# Exploring a nanobody's interface with GPA-13

The target was guanine nucleotide-binding protein alpha-13 subunit (gpa-13) from Caenorhabditis briggsae: GCNSSSLNKLQVPEVRASRSNTPASQKSSDQSYSHIRLLLLGSAESGKTTVLEQVRLLYKQHFTESEYFHRRAFIYHNIFKCIKSLCRAMKMSDIGFADPINMGRSQSIIADEENHYGIFSKELAEKIKCIWADKSMQSLYARRSQFNLNDSAAYFLNNLDKINTLDYKPSDRDLIMAYVPTCGVQNVIFTASNQSFQLFDIGGQKIDRRKWATQYEGIDAIFFCLAISEYDQKMNEDMVTNRLDDALKLLETISEEPMFATTPIYLFLNEIDVFCEKLDVIPLSNYRKDFPGGDQDDALDFMENLAVAALGKRDKSLYRVYRCIAIDTQMMAELLSTVFKDIMKRKR

The starting binder was a 127-residue nanobody: EVQLVESGGGLVQPGGSLRLSCAASGFTFSWYAMAWYRQAPGKGRELVAGISSGGSTSYADSVKGRFTISRDNAKNTLYLQMNSLRPEDTAVYYCARAPSGSSRTAFELSGTSYDYWGQGTLVTVSS

This is the structural model for those sequences.
Amino acid sequence: GCNSSSLNKLQVPEVRASRSNTPASQKSSDQSYSHIRLLLLGSAESGKTTVLEQVRLLYKQHFTESEYFHRRAFIYHNIFKCIKSLCRAMKMSDIGFADPINMGRSQSIIADEENHYGIFSKELAEKIKCIWADKSMQSLYARRSQFNLNDSAAYFLNNLDKINTLDYKPSDRDLIMAYVPTCGVQNVIFTASNQSFQLFDIGGQKIDRRKWATQYEGIDAIFFCLAISEYDQKMNEDMVTNRLDDALKLLETISEEPMFATTPIYLFLNEIDVFCEKLDVIPLSNYRKDFPGGDQDDALDFMENLAVAALGKRDKSLYRVYRCIAIDTQMMAELLSTVFKDIMKRKR
Amino acid sequence: EVQLVESGGGLVQPGGSLRLSCAASGFTFSWYAMAWYRQAPGKGRELVAGISSGGSTSYADSVKGRFTISRDNAKNTLYLQMNSLRPEDTAVYYCARAPSGSSRTAFELSGTSYDYWGQGTLVTVSS
Repeated sequence: GCNSSSLNKLQVPEVRASRSNTPASQKSSDQSYSHIRLLLLGSAESGKTTVLEQVRLLYKQHFTESEYFHRRAFIYHNIFKCIKSLCRAMKMSDIGFADPINMGRSQSIIADEENHYGIFSKELAEKIKCIWADKSMQSLYARRSQFNLNDSAAYFLNNLDKINTLDYKPSDRDLIMAYVPTCGVQNVIFTASNQSFQLFDIGGQKIDRRKWATQYEGIDAIFFCLAISEYDQKMNEDMVTNRLDDALKLLETISEEPMFATTPIYLFLNEIDVFCEKLDVIPLSNYRKDFPGGDQDDALDFMENLAVAALGKRDKSLYRVYRCIAIDTQMMAELLSTVFKDIMKRKR
Repeated sequence: EVQLVESGGGLVQPGGSLRLSCAASGFTFSWYAMAWYRQAPGKGRELVAGISSGGSTSYADSVKGRFTISRDNAKNTLYLQMNSLRPEDTAVYYCARAPSGSSRTAFELSGTSYDYWGQGTLVTVSS
């Protein structure tokens, strides 16, 4: 499918240079900025797209029928990729299925190279349901943090019969729980507390820093999403680079960028639930020799300090750090409200 | 909708014990630091005990060794076990939730930072 990992993909940014320094654009100094402009950054799968979907949901942005159809396709794709990943994990664990018939079903799933962007055949849906219901699979899923799976897998798999119908229309919750890759640059204009905001979401492809300077002038604040659960994970692109290290390097790069020198950074330390569950079975000290040890609270504090260290010499007034679970709508509603108020206070 | 409902207060003699409960709903309880505050007549609201999302506890010096804060994440309930009660423990006790996204423990947060509070439960210690 469309993939944020495409480094050479030319995107058509509709980001206007509305804050470009043109003499004519300063006629109304009090209303120089009709929108507060926000840039959403983070690696692919950091949860930044989930943050965008939360903004759309919470601030009443409607979806077109085309957008619903697009997201529905990715829901099927996500279900299939999830069960395939679990089948692979079962095979690697040498734990046999409780029902031996599921071994053959699992092998069929692993061998299936289709992307599955549409409704599953009766035969495929039955395989998925039987594998998911297997007691050994459920035991494996209980250790899901080791695979960087959050609750979304169980959410969709438990509802497969409802989802696998021709007239299925995703609910708001379905849209939040689904991973949909961002292709190109997207933006959302919304109103919070009587103030207009524009949030730019850049796809996962790497963008030349020179293009940032010309395309994203006048950014009022940066939202940076960091998935702290990825301390044990390698980048899919090269299978060598640690994902957390890559994300921290990106954060460092953003923090040091001269065009953002006075731009506040709102740092979202995401997937705290997956992180905390993973600590029980994958010690943080195996991947971070600088971690002095301790309990869950010590590990969370360590990750926060690590992220703050990546900000370098940035003044404390120019960043905020939040621990979050981006798929938790109540938490995100409160968190985003706090963040928008802080941004508005900075703008007067 | 976020709700915090305290219970378990009452009249008790000095040296006695009470167990306060706070039932939480409308949010994912396990991911929030929680605290007990109290307010005696004519005094300001003071932090009594705090518990992090991970279960780490801390206590005001005046209650250390006598009170125990705990949580049951499966039941979405916060507790305060109060032993060896003294007349100066007489107060309205409040359950409080740390704000979303907070990285601070209860003792690092000011009382004005807490975003949800219960209605309170009265504890009276009197002979």

The site mixed acidic residues, including Asp297, Glu304 and Glu334, with nonpolar ones such as Ile325 and Met331, and a strand carrying Arg323. All three of the nanobody's binding loops, CDR1 to CDR3, reached it. Numbering here is sequential along each chain, with no antibody scheme.

All structures were computer models, and effects on binding were predicted from them rather than measured. Each round made replacements in the parent sequence, the best design up to that point.

## Round 1: Tyrosine in place of Trp31

Trp31 in CDR1 lay against the target's Ile272, Asp273, Cys276 and Ile325. Where tyrosine took its place, predicted affinity was roughly preserved.

The smaller ring touched target Asp273, Ile325 and Met331, while binder Thr28 lost its hydrogen bond to target Asp328. Gains and losses may have cancelled, and the parent sequence stayed.

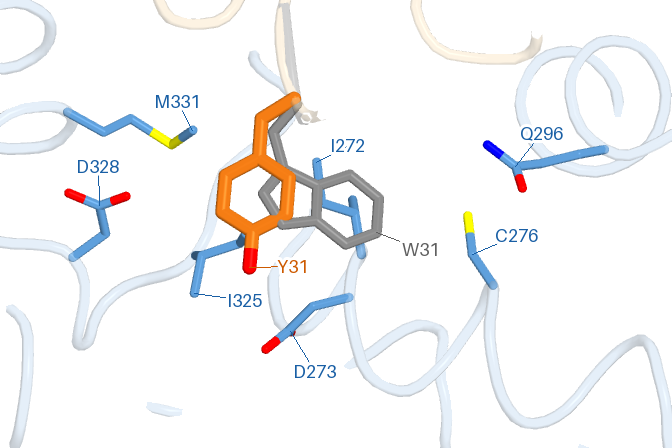
Tyrosine (new, orange) in place of Trp31 (old, gray), with target residues in blue, including Asp273, Ile325 and Met331. In every panel, a dashed line is a polar contact in that particular model; the text goes by what most predictions agree on, which may be fewer bonds.

## Round 2: Glutamine in place of Glu108

Glu108 in CDR3 had no lasting contact with the target. For the glutamine variant, binding was expected to be on par with the parent sequence's.

Glutamine made no stable contact either, which may be why removing the charge mattered little. It was not kept.

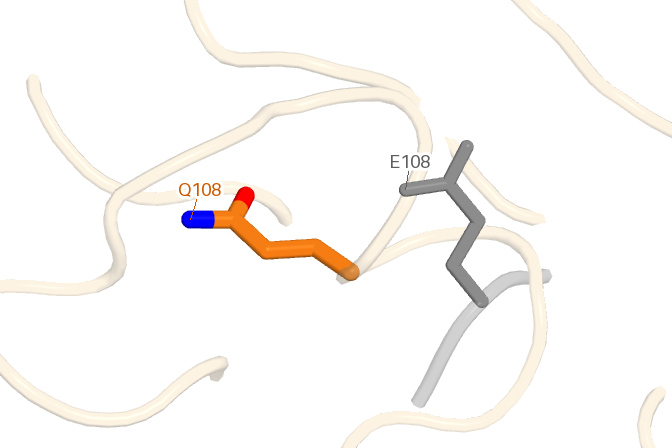
Glutamine in place of Glu108, overlaid, with no target residue near enough to draw.

## Round 3: Isoleucine in place of Trp31

This replacement removed the ring beside target Ile272 and Ile325. Predicted affinity afterward stood far below that of the parent sequence.

The nanobody could no longer be placed reliably, and the variant was dropped. Isoleucine is hydrophobic, but it branches next to the backbone, a shape that may fit this position poorly.

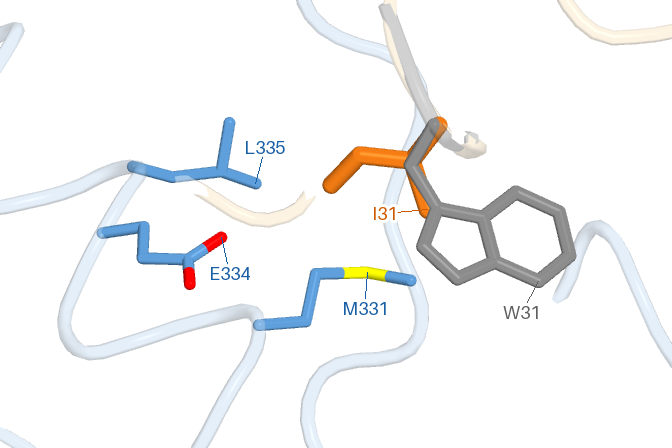
Isoleucine in place of Trp31, overlaid on the new pose with target Met331, Glu334 and Leu335.

## Round 4: Arginine in place of Trp31

Tryptophan's neighbors on the target were mostly nonpolar, apart from Asp273. With arginine there, modelled binding went down slightly.

The nanobody sat differently, and Arg31 found no consistent partner. A flexible, charged chain probably covered this patch less well than a ring. Trp31 remained.

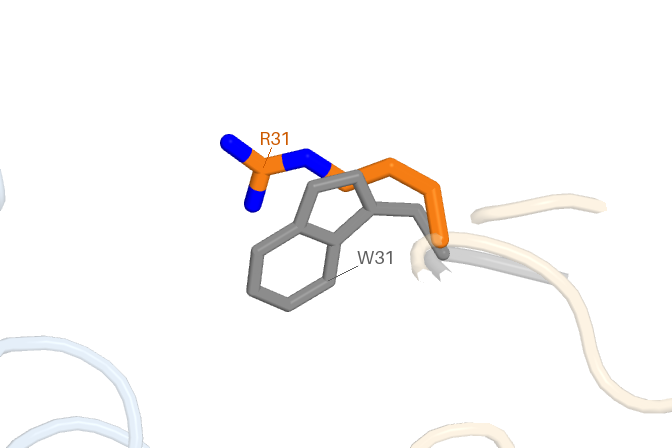
Arginine in place of Trp31, overlaid on the new pose, with no target residue in drawing range.

## Round 5: Tyrosine in place of Trp31, lysine in place of Ser56, threonine in place of Ser100

Trp31 covered the target's Ile325 patch, and Ser56 in CDR2 hydrogen-bonded to target Asp297. Ser100 in CDR3 touched target Met331 and Leu335 and hydrogen-bonded to Glu334. Our model suggested that these replacements together had little effect on recognition.

Lys56 formed salt bridges with target Asp295 and Asp298, Thr100 kept serine's partners, and Tyr31 kept most of tryptophan's. The contacts did not explain why the added bridges brought no net gain. Nothing was carried forward.

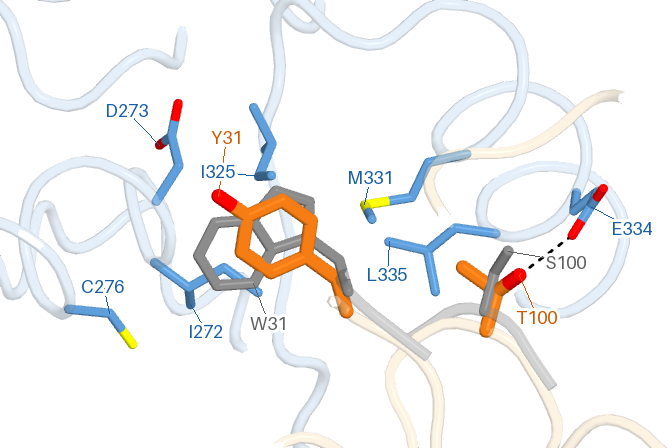
Tyrosine in place of Trp31 and threonine in place of Ser100, with target Ile325, Met331, Glu334 and Leu335.

## Round 6: Tyrosine in place of Ala35, arginine in place of Ser56, threonine in place of Ser103

Ala35 in CDR1 had no regular target partner, while Ser56 bonded to target Asp297. Ser103 in CDR3 hydrogen-bonded to target Glu304 and made a backbone hydrogen bond with Arg323. From what the model said, the combination likely enhanced binding.

Arg56 formed salt bridges with the target's Asp295, Asp297 and Asp298, a cluster well suited to its broad, positive tip. Thr103 retained serine's bonds and, with its extra methyl group, nestled against target Glu304 and the strand from Val321 to Arg323. Tyr35 made no persistent contact. Both charge pairing and packing may have helped, but no replacement was tested alone. All three entered the parent sequence.

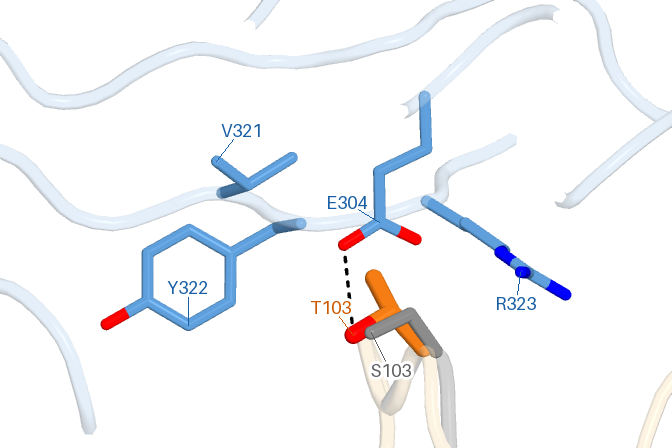
Threonine in place of Ser103, beside target Glu304, Val321, Tyr322 and Arg323.

## Round 7: Glutamine in place of Ser52, lysine in place of Thr103

Ser52 in CDR2 hydrogen-bonded to target Asp297, and Thr103 sat against Glu304 and the target strand. Where both were replaced, computed affinity fell sharply.

Gln52 and Lys103 still touched target Asp297 and Glu304, respectively, but without the hydrogen bonds, and position 103 lost the strand. Binder Arg56 also traded its salt bridge with target Asp297 for one with Asp301. Lysine may have been too long despite its complementary charge, though glutamine could share the blame. Both were discarded.

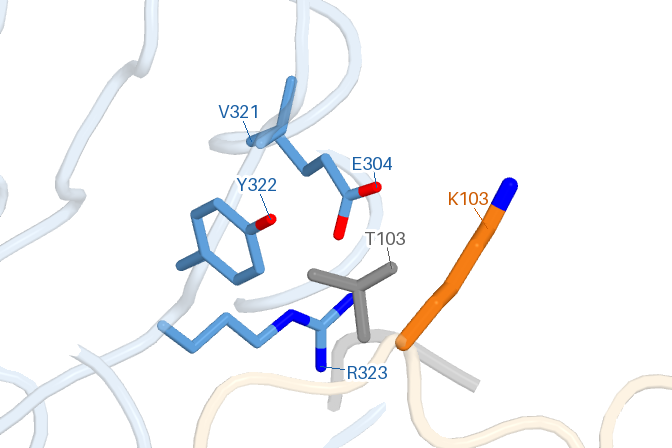
Lysine in place of Thr103, with target Glu304 and Val321 to Arg323.

## Round 8: Leucine in place of Trp31, glutamate in place of Ser52 and Ser102

On the target, Asp273, Cys276 and Ile325 met the binder's Trp31, Asp297 met its Ser52, and Arg323 just grazed its CDR3 Ser102. For this variant, expected binding was about equal to the parent sequence's.

Leu31 rested on target Ile325 and Met331, and Glu102 remained peripheral. Glu52 brought negative charge close to target Asp297 and Asp301, while binder Gly54 and Gly55 gained backbone hydrogen bonds to that same Asp297, perhaps offsetting the repulsion. The parent sequence was unchanged.

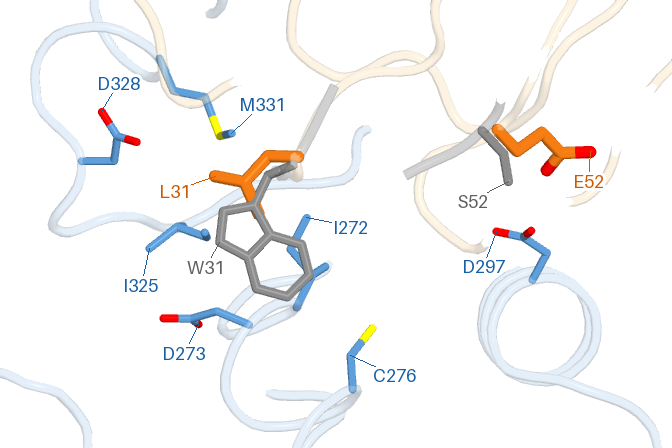
Leucine in place of Trp31 and glutamate in place of Ser52, with target Asp297, Ile325 and Met331.

## Round 9: Tyrosine in place of Trp31, serine in place of Gly50, glutamine in place of Glu108

Trp31 touched target Asp273, Cys276 and Ile325, whereas Gly50 in CDR2 and Glu108 lacked stable contacts. Predicted affinity after these replacements stood slightly above that of the parent sequence.

Tyr31 met target Asp273, Ile325, Asp328 and Met331, and the other two stayed unengaged. Tyr31 and Gln108 had each been neutral in the starting binder, so the gain may have depended on Ser50, the combination or the newer parent sequence. All three were kept.

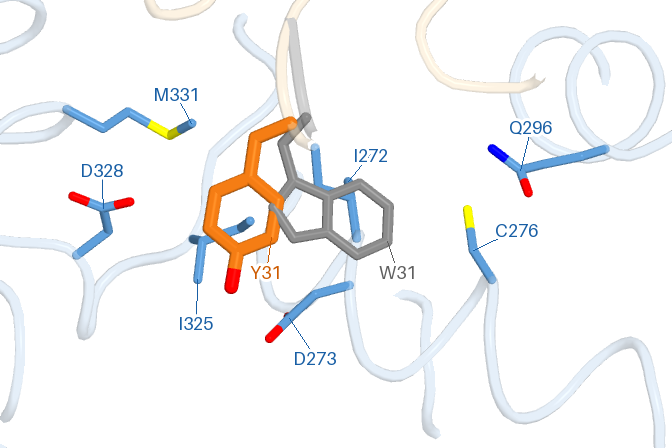
Tyrosine in place of Trp31, near target Asp273, Ile325, Asp328 and Met331.

## Round 10: Tryptophan in place of Tyr31, glutamine in place of Asp115

Tyr31 spanned the target patch between Asp273 and Met331, and Asp115 in CDR3 had no lasting contact at this stage. With both replaced, modelled binding went down.

Trp31 regained its original neighbors, and Gln115 found no partner. CDR3 picked up contacts elsewhere, but binder Tyr116 lost a hydrogen bond to target Glu334, and binder Thr103 left target Val321. That rearrangement may have been costly, though neither replacement could be singled out. The pair was rejected.

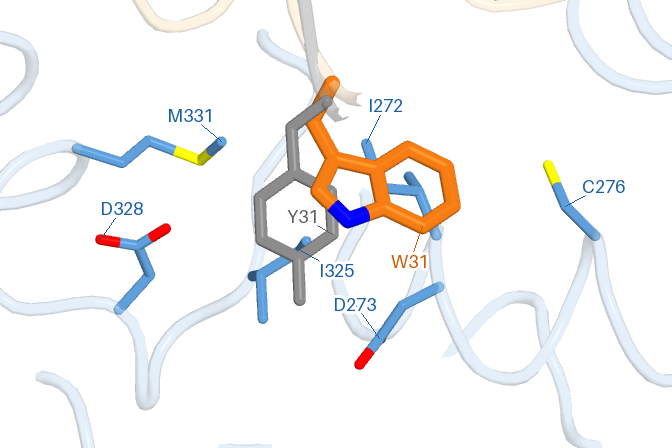
Tryptophan in place of Tyr31, with target Ile272, Asp273, Cys276 and Ile325.

## Round 11: Histidine in place of Arg97

Arg97 in CDR3 formed a salt bridge with target Glu334. Our model suggested that histidine here severely hindered recognition.

No dependable binding arrangement emerged. Histidine is shorter and mostly uncharged at neutral pH, so it probably could not sustain the bridge. Arg97 stayed.

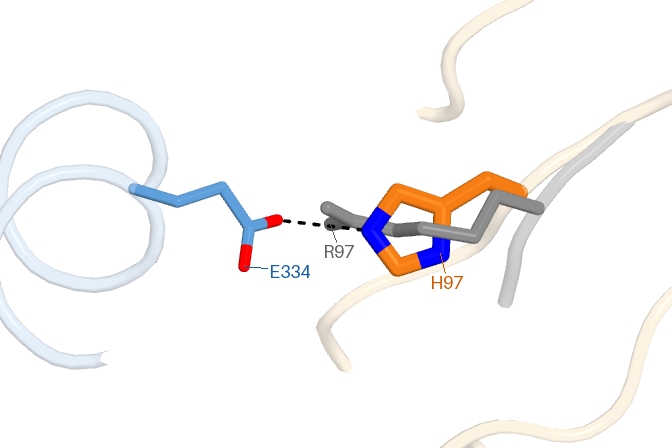
Histidine in place of Arg97, overlaid on the new pose with target Glu334.

## Round 12: Lysine in place of Ser30

Ser30 in CDR1 did not consistently touch the target. According to the model, lysine here likely enhanced binding a little.

Lys30 formed no firm contact either, and binder Tyr31 lost touch with target Met331, so contacts did not explain the gain. Longer-range attraction to acidic target residues such as Glu277 was one possibility. Lys30 joined the parent sequence.

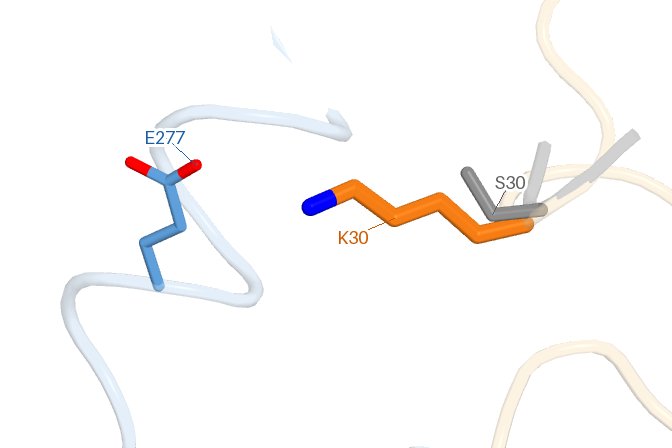
Lysine in place of Ser30, with target Glu277.

## Round 13: Phenylalanine in place of Ser100 and Gly101

Ser100 lay against target Met331, Glu334 and Leu335, while Gly101 shared a backbone-to-backbone hydrogen bond with target Arg323. Where both became phenylalanine, predicted affinity dropped steeply.

The rings found plenty to touch, including target Ile325 and Tyr322, and the backbone bond survived. However, the nanobody shifted, position 100 lost its hydrogen bond to target Glu334, and binder Thr28 and Tyr32 lost their partners. The pair was probably too bulky for the original fit, and it was not retained.

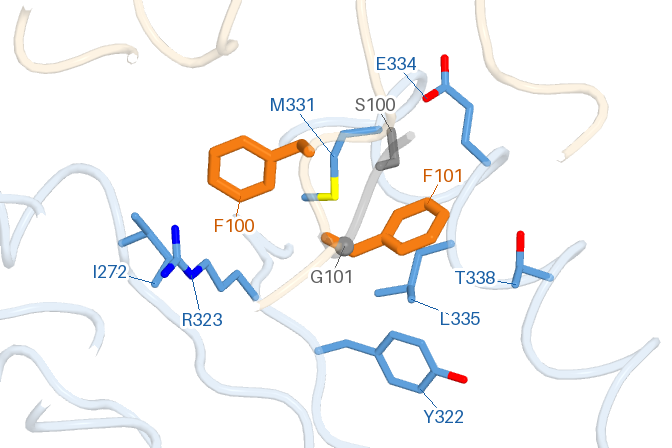
Phenylalanine in place of Ser100 and Gly101, with target Tyr322, Arg323, Met331 and Glu334.

## Round 14: Histidine in place of Tyr31

Tyr31 now rested on target Asp273 and Ile325. For the histidine variant, binding was expected to roughly match the parent sequence's.

His31 kept the same neighbors, suggesting that a smaller ring could do the job. Tyr31 remained.

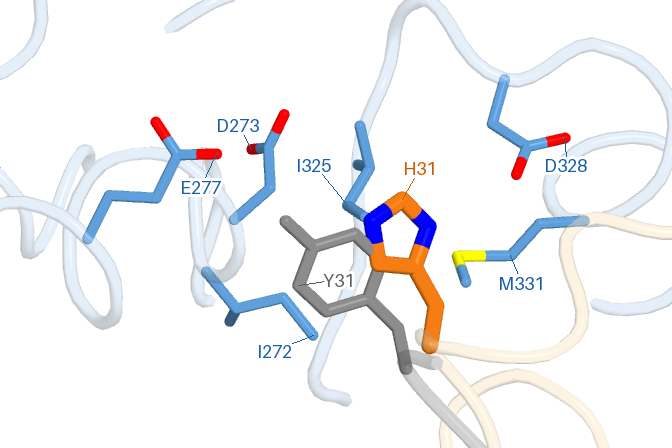
Histidine in place of Tyr31, near target Asp273 and Ile325.

## The resulting design and what the target wants

The best design overall came from round 12: EVQLVESGGGLVQPGGSLRLSCAASGFTFKYYAMYWYRQAPGKGRELVASISSGGRTSYADSVKGRFTISRDNAKNTLYLQMNSLRPEDTAVYYCARAPSGSTRTAFQLSGTSYDYWGQGTLVTVSS

It carried Lys30, Tyr31, Tyr35, Ser50, Arg56, Thr103 and Gln108, and was predicted to bind far better than the starting nanobody, with a confidently modelled interface.

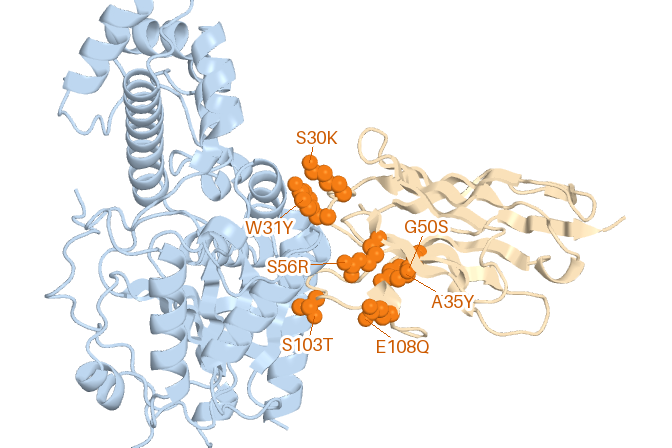
The final complex, with the target pale blue, the binder pale orange and the replaced side chains as orange spheres.

The predictions favored well-placed positive charge. The binder's Arg97 paired with target Glu334, its Arg56 with the cluster around Asp297, and its Arg104 with Asp301. Of these, only Arg97 was probed alone.

In CDR3, they favored compact residues: Ser100 against the target's Glu334 helix, and Gly101 and Thr103 along its strand. Binder Thr28 and Ser52 supplied hydrogen bonds to target aspartates. Position 31, facing target Ile325, accepted tyrosine, tryptophan or histidine, and leucine in one combination.

The models argued against isoleucine at binder position 31 and, more mildly, arginine there. They also disfavored histidine at 97, paired phenylalanines at 100 and 101, Gln52 with Lys103, and Trp31 with Gln115. Extra charge or bulk appeared to be a poor trade whenever it disturbed the close fit of CDR3.